Shaping a minibinder for a Tox-PL-2 domain

A phenylalanine on a surface loop, with a leucine and an arginine close by, marks the binding site on this target, a Tox-PL-2 domain-containing protein from Cyanophyceae. All structures here are computed, and every statement about binding is a prediction drawn from them, not a measurement.

The target, possibly one domain of the full protein: MTRDEVFEEVAKIISGYTVFQCVDCAAAIKAWLKANGIHGVHLQMTAIGRLKFIVSQRWQAGLDCIAQSGVHQGIEIYGRVFDNLSSEGLKRAEWMADFDCASGEFEVIELEKF

The starting 65-residue minibinder: DEEIERELREILERAKRAGMSAQRAVAALYSRRKRAGEWPANSEEEVVRFLESEGYDDAFSRRRQ

Backbone model:
Amino acid sequence: MTRDEVFEEVAKIISGYTVFQCVDCAAAIKAWLKANGIHGVHLQMTAIGRLKFIVSQRWQAGLDCIAQSGVHQGIEIYGRVFDNLSSEGLKRAEWMADFDCASGEFEVIELEKF
Amino acid sequence: DEEIERELREILERAKRAGMSAQRAVAALYSRRKRAGEWPANSEEEVVRFLESEGYDDAFSRRRQ
């Protein structure tokens, strides 16, 4: 499959998910990529601090939260990170910078390189 | 401080009437204040102390996505 074809299929998967479904969305994307022999990275952001909300400009202009557990996930392929908030991928640095929380600090880990 | 506590009471009361979770209301407060440059050091601690004193469970661990 071409890169554009892969991105199109990932966008189709994302369209089946909404806010607060980041884990399910990431799992679905990863499962499809693995089934098609496409390598990627499963990423998790965790908000540091005592208030666990996360906001993103990609949802309600950042005026409503996208996570209440302090956790958000995405899947990186071909240098772009995909998640349930938009069908267009962001470069990892842009993806990480898109989020905010009360402390302004996050921990980002690679849950799995697949 | 007293100003953030008064605002917190107001937004939490409005959230309760609207069926919105306390955590979503606090996130909206954060976003407005942060954009206005009005989220100084210790604001998170003040908000947490207020929520605890008002009988809210730990807002950061209470709900699933």

The binder's second helix lays Gln23, Ala27 and Tyr30 against target Phe53, while its Arg24 forms a salt bridge with target Asp64. From the third helix, Glu44, Val47 and Val48 gather around target Leu51. Each variant is built on and compared with the template, meaning the best design so far.

Ala36Arg + Asn42Asp is predicted to boost binding and becomes the template. Neither position, in the second and third helices respectively, holds a steady target contact before or after. Elsewhere, binder Val26 settles against target Phe53, and binder Gln65 loses a hydrogen bond to target Ser69. These shifts do not clearly explain the gain, and neither change can be credited alone.

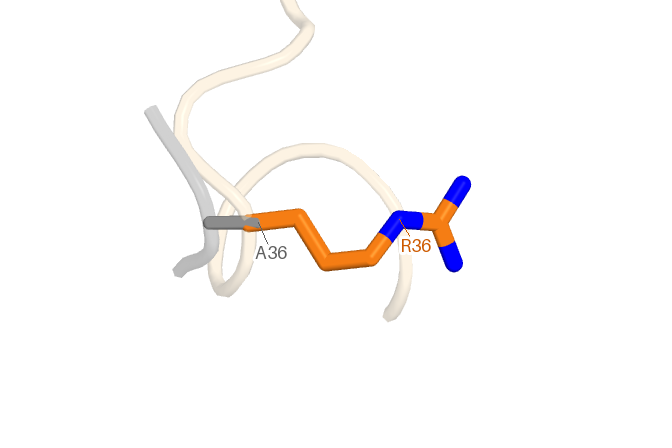
Ala36Arg is shown with the old side chain gray and the new one orange; target residues, blue in close-ups, are too distant to appear. In every panel, a dashed line is a polar contact in that particular model; the text counts only contacts that most of the models share.

Gln65Lys leaves predicted affinity about the same, so the template stays. Neither side chain at the binder's tail end engages the target steadily, and the added charge apparently finds no partner.

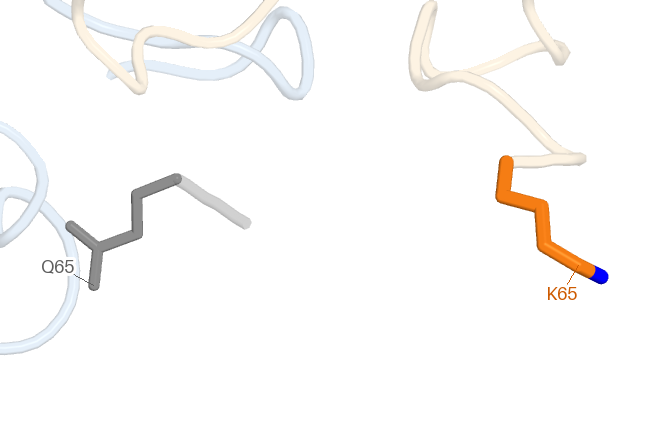
Gln65Lys, with the old binder laid onto the new pose and no target residue in range.

With Lys34Gln, predicted affinity decreases sharply. The lysine, on the second helix, only grazes target Asp100, yet the variant has no reliable binding mode. Opposite charges attract even without close contact, which may be what neutral glutamine cannot supply.

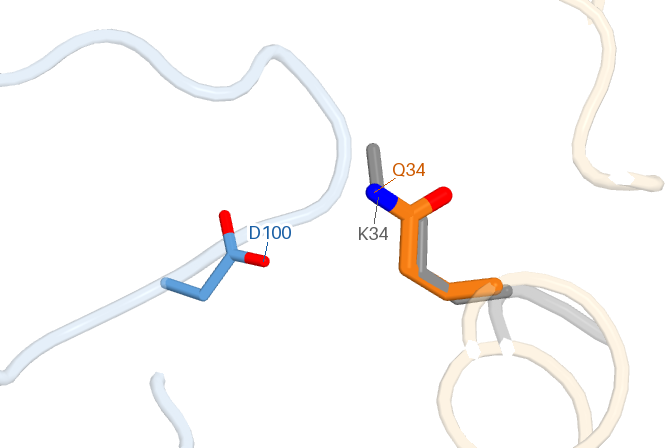
Lys34Gln beside target Asp100.

Glu44Asp + Val48Glu is predicted to be very damaging. In the template, Glu44 hydrogen-bonds to the backbone of target Arg50 and Leu51, and Val48 rests against both residues. The variant cannot be placed with confidence. A shorter reach at 44 or a charge at the nonpolar contact of 48 could each be responsible.

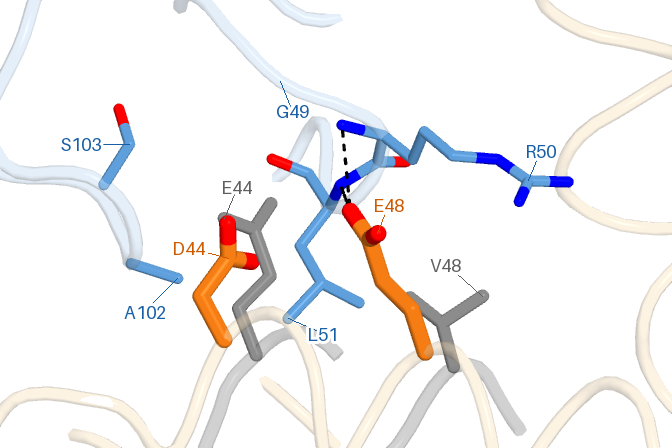
Glu44Asp + Val48Glu with target Gly49, Arg50, Leu51, Ala102 and Ser103.

Gln65Phe is predicted to be harmless but no real help, and is not kept. Binder Phe60 picks up a contact with target Arg50, but the new ring, like the glutamine, finds no lasting hold on the target.

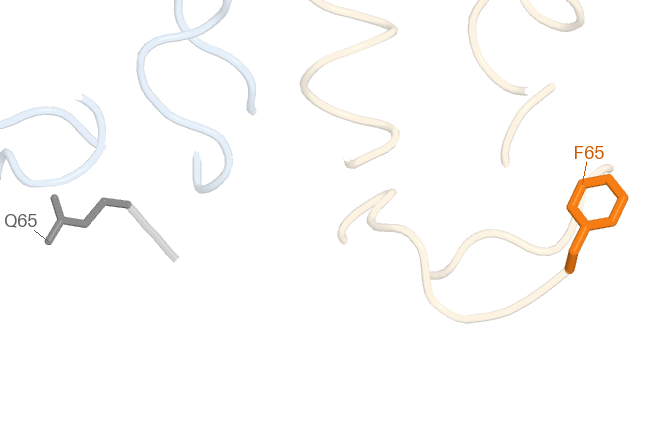
Gln65Phe, with the old binder laid onto the new pose and no target residue near enough to draw.

Arg24Gln + Glu44Lys is predicted to diminish binding greatly, and no convincing complex emerges. The first change removes the charge that pairs with target Asp64. The second puts a hydrogen-bond donor where glutamate accepts bonds from the target backbone. Either might be enough.

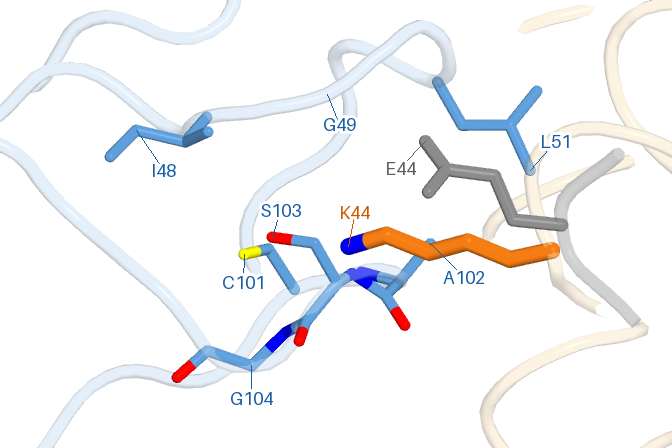
Glu44Lys, laid onto the earlier pose, near target Gly49, Leu51, Cys101, Ala102 and Ser103.

Gln23Lys is predicted to be very harmful. The template's glutamine lies against target Gln68, whereas the lysine variant has no dependable placement. Target Lys52 is nearby, so repulsion between positive charges is a plausible cause.

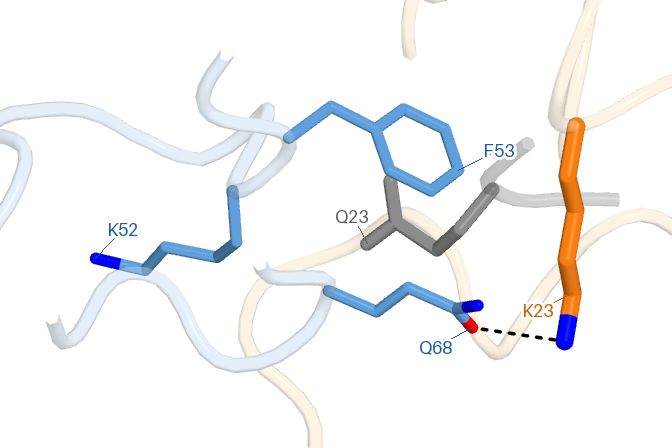
Gln23Lys among target Lys52, Phe53 and Gln68.

Predicted affinity decreases steeply with Glu44Arg + Arg62Ala, and the binding mode becomes uncertain. Binder Arg62, in the tail, only brushes target Ser69. Suspicion therefore falls on position 44, where an arginine side chain cannot accept glutamate's hydrogen bonds, although the pair does not isolate this.

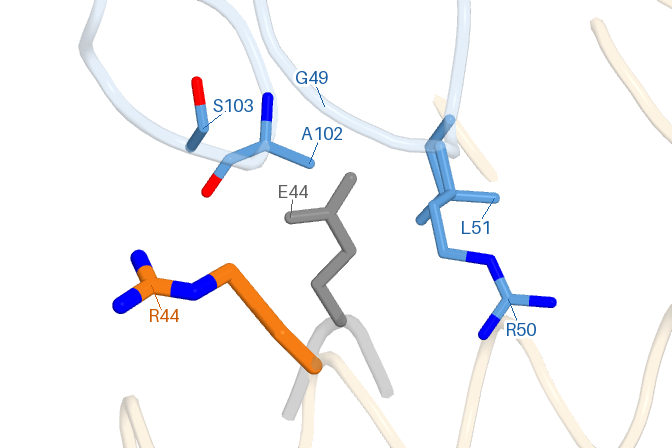
Glu44Arg, laid onto the earlier pose, with target Gly49, Arg50, Leu51, Ala102 and Ser103.

Gln23Phe is predicted to diminish binding. The ring keeps the contact with target Gln68 and adds one with target Phe53, but binder Arg24 no longer rests on target Cys65. Its bulk may disturb the neighboring fit: a new contact need not improve an interface.

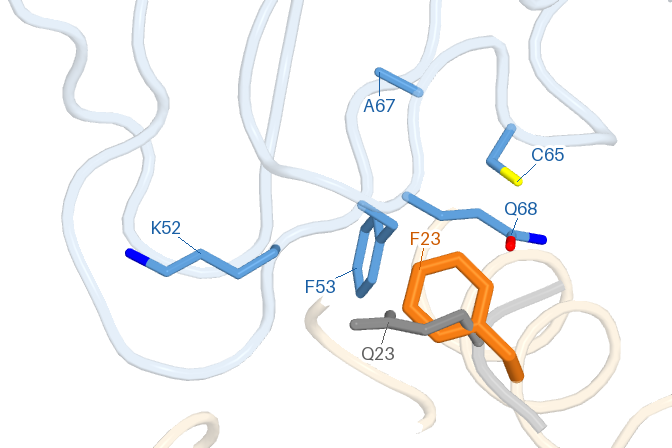
Gln23Phe with target Lys52, Phe53, Cys65, Ala67 and Gln68.

Gln23Pro + Ala41Pro is predicted to be severely damaging, leaving no trustworthy complex. Ala41 sits in a loop without a steady target contact, while Gln23 meets target Gln68 from the second helix. Proline restricts the backbone and lacks an amide hydrogen, so either change could distort the binder.

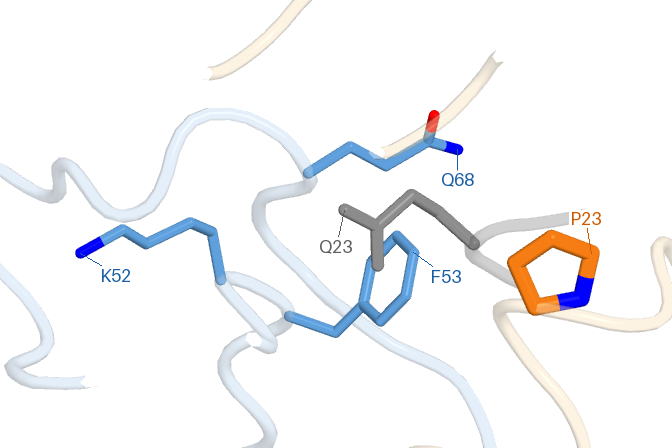
Gln23Pro near target Lys52, Phe53 and Gln68.

Glu44Asp alone is predicted to diminish binding drastically. Glutamate bonds to the backbone of target Arg50 and Leu51 and nestles against target Leu51 and Ala102, but with aspartate no clear binding mode remains. The charge is unchanged and the side chain just one carbon shorter, which suggests that reach is critical.

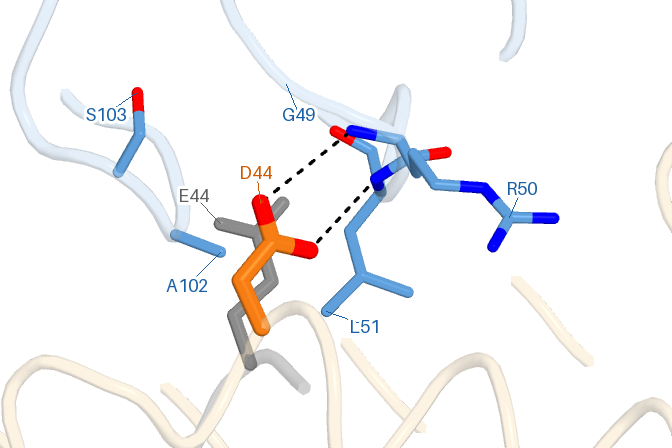
Glu44Asp facing target Gly49, Arg50, Leu51, Ala102 and Ser103.

For Gln23Tyr + Lys34Ala, predicted affinity decreases greatly, and the binder's position is unresolved. A large ring replaces the glutamine beside target Gln68, and the positive charge near target Asp100 disappears. Both resemble earlier unfavorable single changes, so both may contribute.

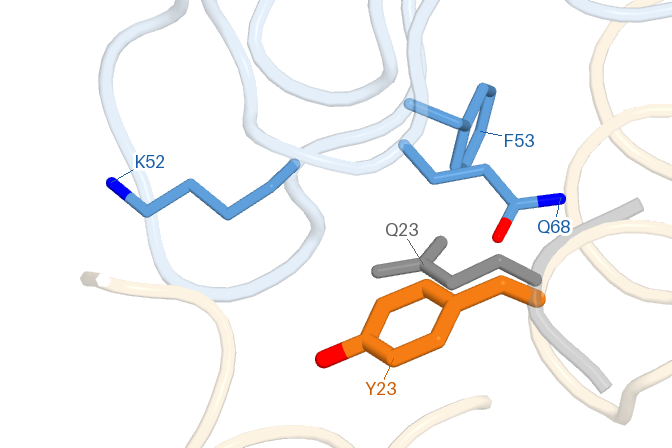
Gln23Tyr alongside target Lys52, Phe53 and Gln68.

Gln23Leu + Ser61Asp is predicted to be highly advantageous and becomes the template. Leucine retains the contact with target Gln68 and also meets target Lys52 and Phe53, perhaps offering nonpolar surface without a ring's bulk. In the tail, where serine had no steady partner, Asp61 lies against target Arg50 and Lys52 and forms backbone hydrogen bonds with that arginine. Its negative charge should suit this basic patch.

Binder Trp39 and Phe60 also gain contacts with target Ala102 and Arg50, respectively. Binder Ala27 parts from target Cys65, and binder Glu52 loses its salt bridge to target Arg50. How the two changes share the credit is unknown.

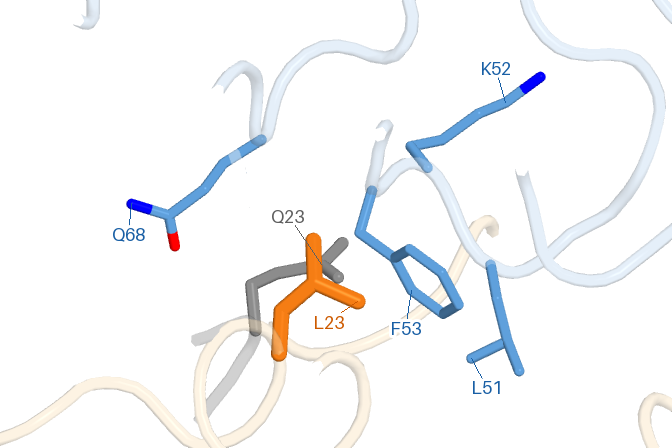
Gln23Leu with target Leu51, Lys52, Phe53 and Gln68.

Val48Tyr + Leu51Tyr is predicted to be highly harmful. Binder Val48 fits against target Arg50 and Leu51, and the binder's own Leu51, also on the third helix, just reaches that target leucine. With two tyrosines no credible complex forms, possibly for lack of room.

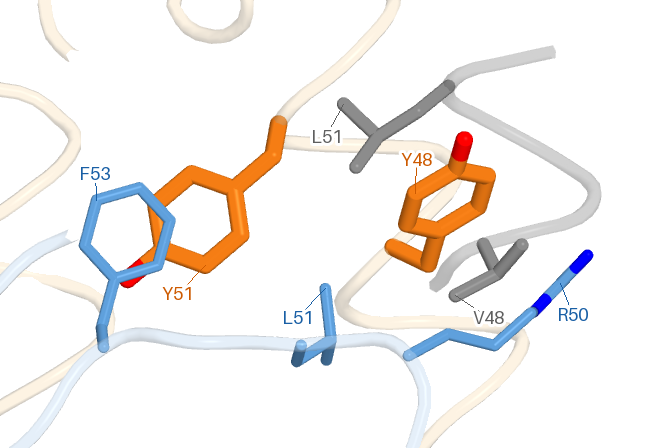
Val48Tyr + Leu51Tyr opposite target Arg50, Leu51 and Phe53.

Arg35His + Asp61Gly is predicted to diminish binding substantially. Arg35, on the second helix, hydrogen-bonds to the backbone of target Ala61 and leans on target Leu63, while Asp61 holds target Arg50 and Lys52. Neither smaller replacement keeps a steady contact, and either loss could explain the result. Binder Leu23 newly touches target Leu51, but binder Trp39 stops packing against target Ala102.

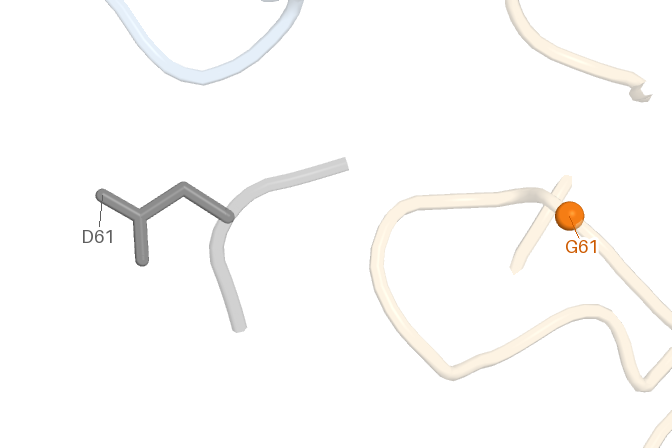
Asp61Gly, with the old binder laid onto the new pose and no target residue close enough to show.

With Asp1Asn, predicted affinity increases, and the change is kept. It removes a negative charge at the binder's amino terminus, but neither residue touches the target steadily, so the contacts offer no explanation.

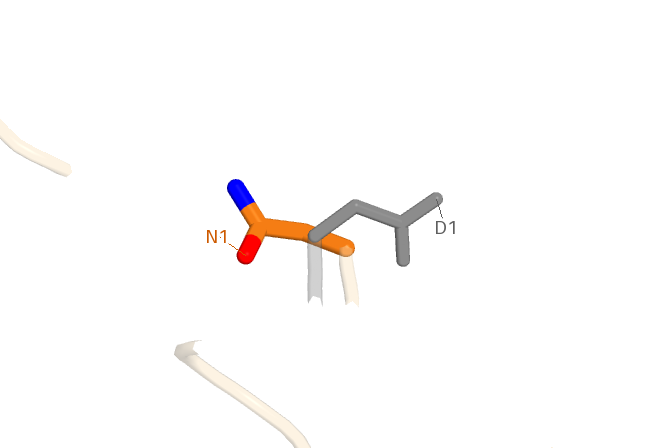
Asp1Asn, with no target residue within drawing range.

The best design overall carries Asp1Asn + Gln23Leu + Ala36Arg + Asn42Asp + Ser61Asp. Its interface is modeled with confidence, and its predicted binding is far better than that of the starting design.

Its sequence: NEEIERELREILERAKRAGMSALRAVAALYSRRKRRGEWPADSEEEVVRFLESEGYDDAFDRRRQ

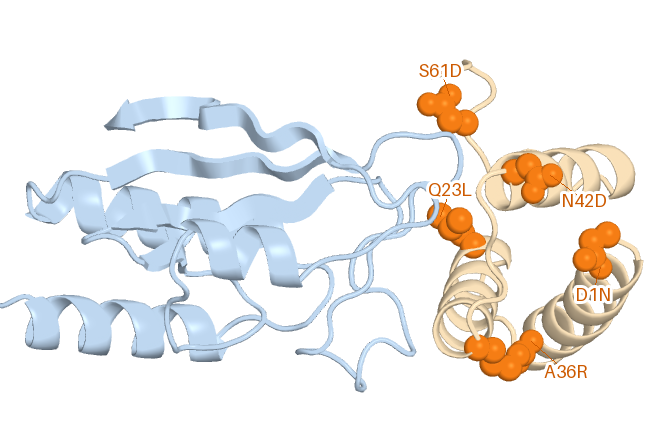
The whole final complex, with the target pale blue, the binder pale orange and the side chains that differ from the start as orange spheres.

The predictions favor a binder that covers target Phe53 with Leu23, Ala27 and Tyr30, and target Leu51 with compact valines at 47 and 48. They favor a full-length glutamate at 44 to reach the target backbone, and complementary charges around it: binder Lys34 for target Asp100, binder Arg24 for target Asp64, and binder Asp61 beside target Arg50 and Lys52. A long arginine at 35 reaches target Ala61 and Leu63. Of these preferences, Glu44 and Lys34 are backed by single changes, while the rest draw on paired changes or modeled contacts.

The predictions argue against shortening Glu44, neutralizing Lys34, or placing lysine or phenylalanine at 23. Paired changes also caution against a positive charge at 44, proline or tyrosine at 23, charge at 48, large rings at 48 and 51, and smaller residues at 35 and 61.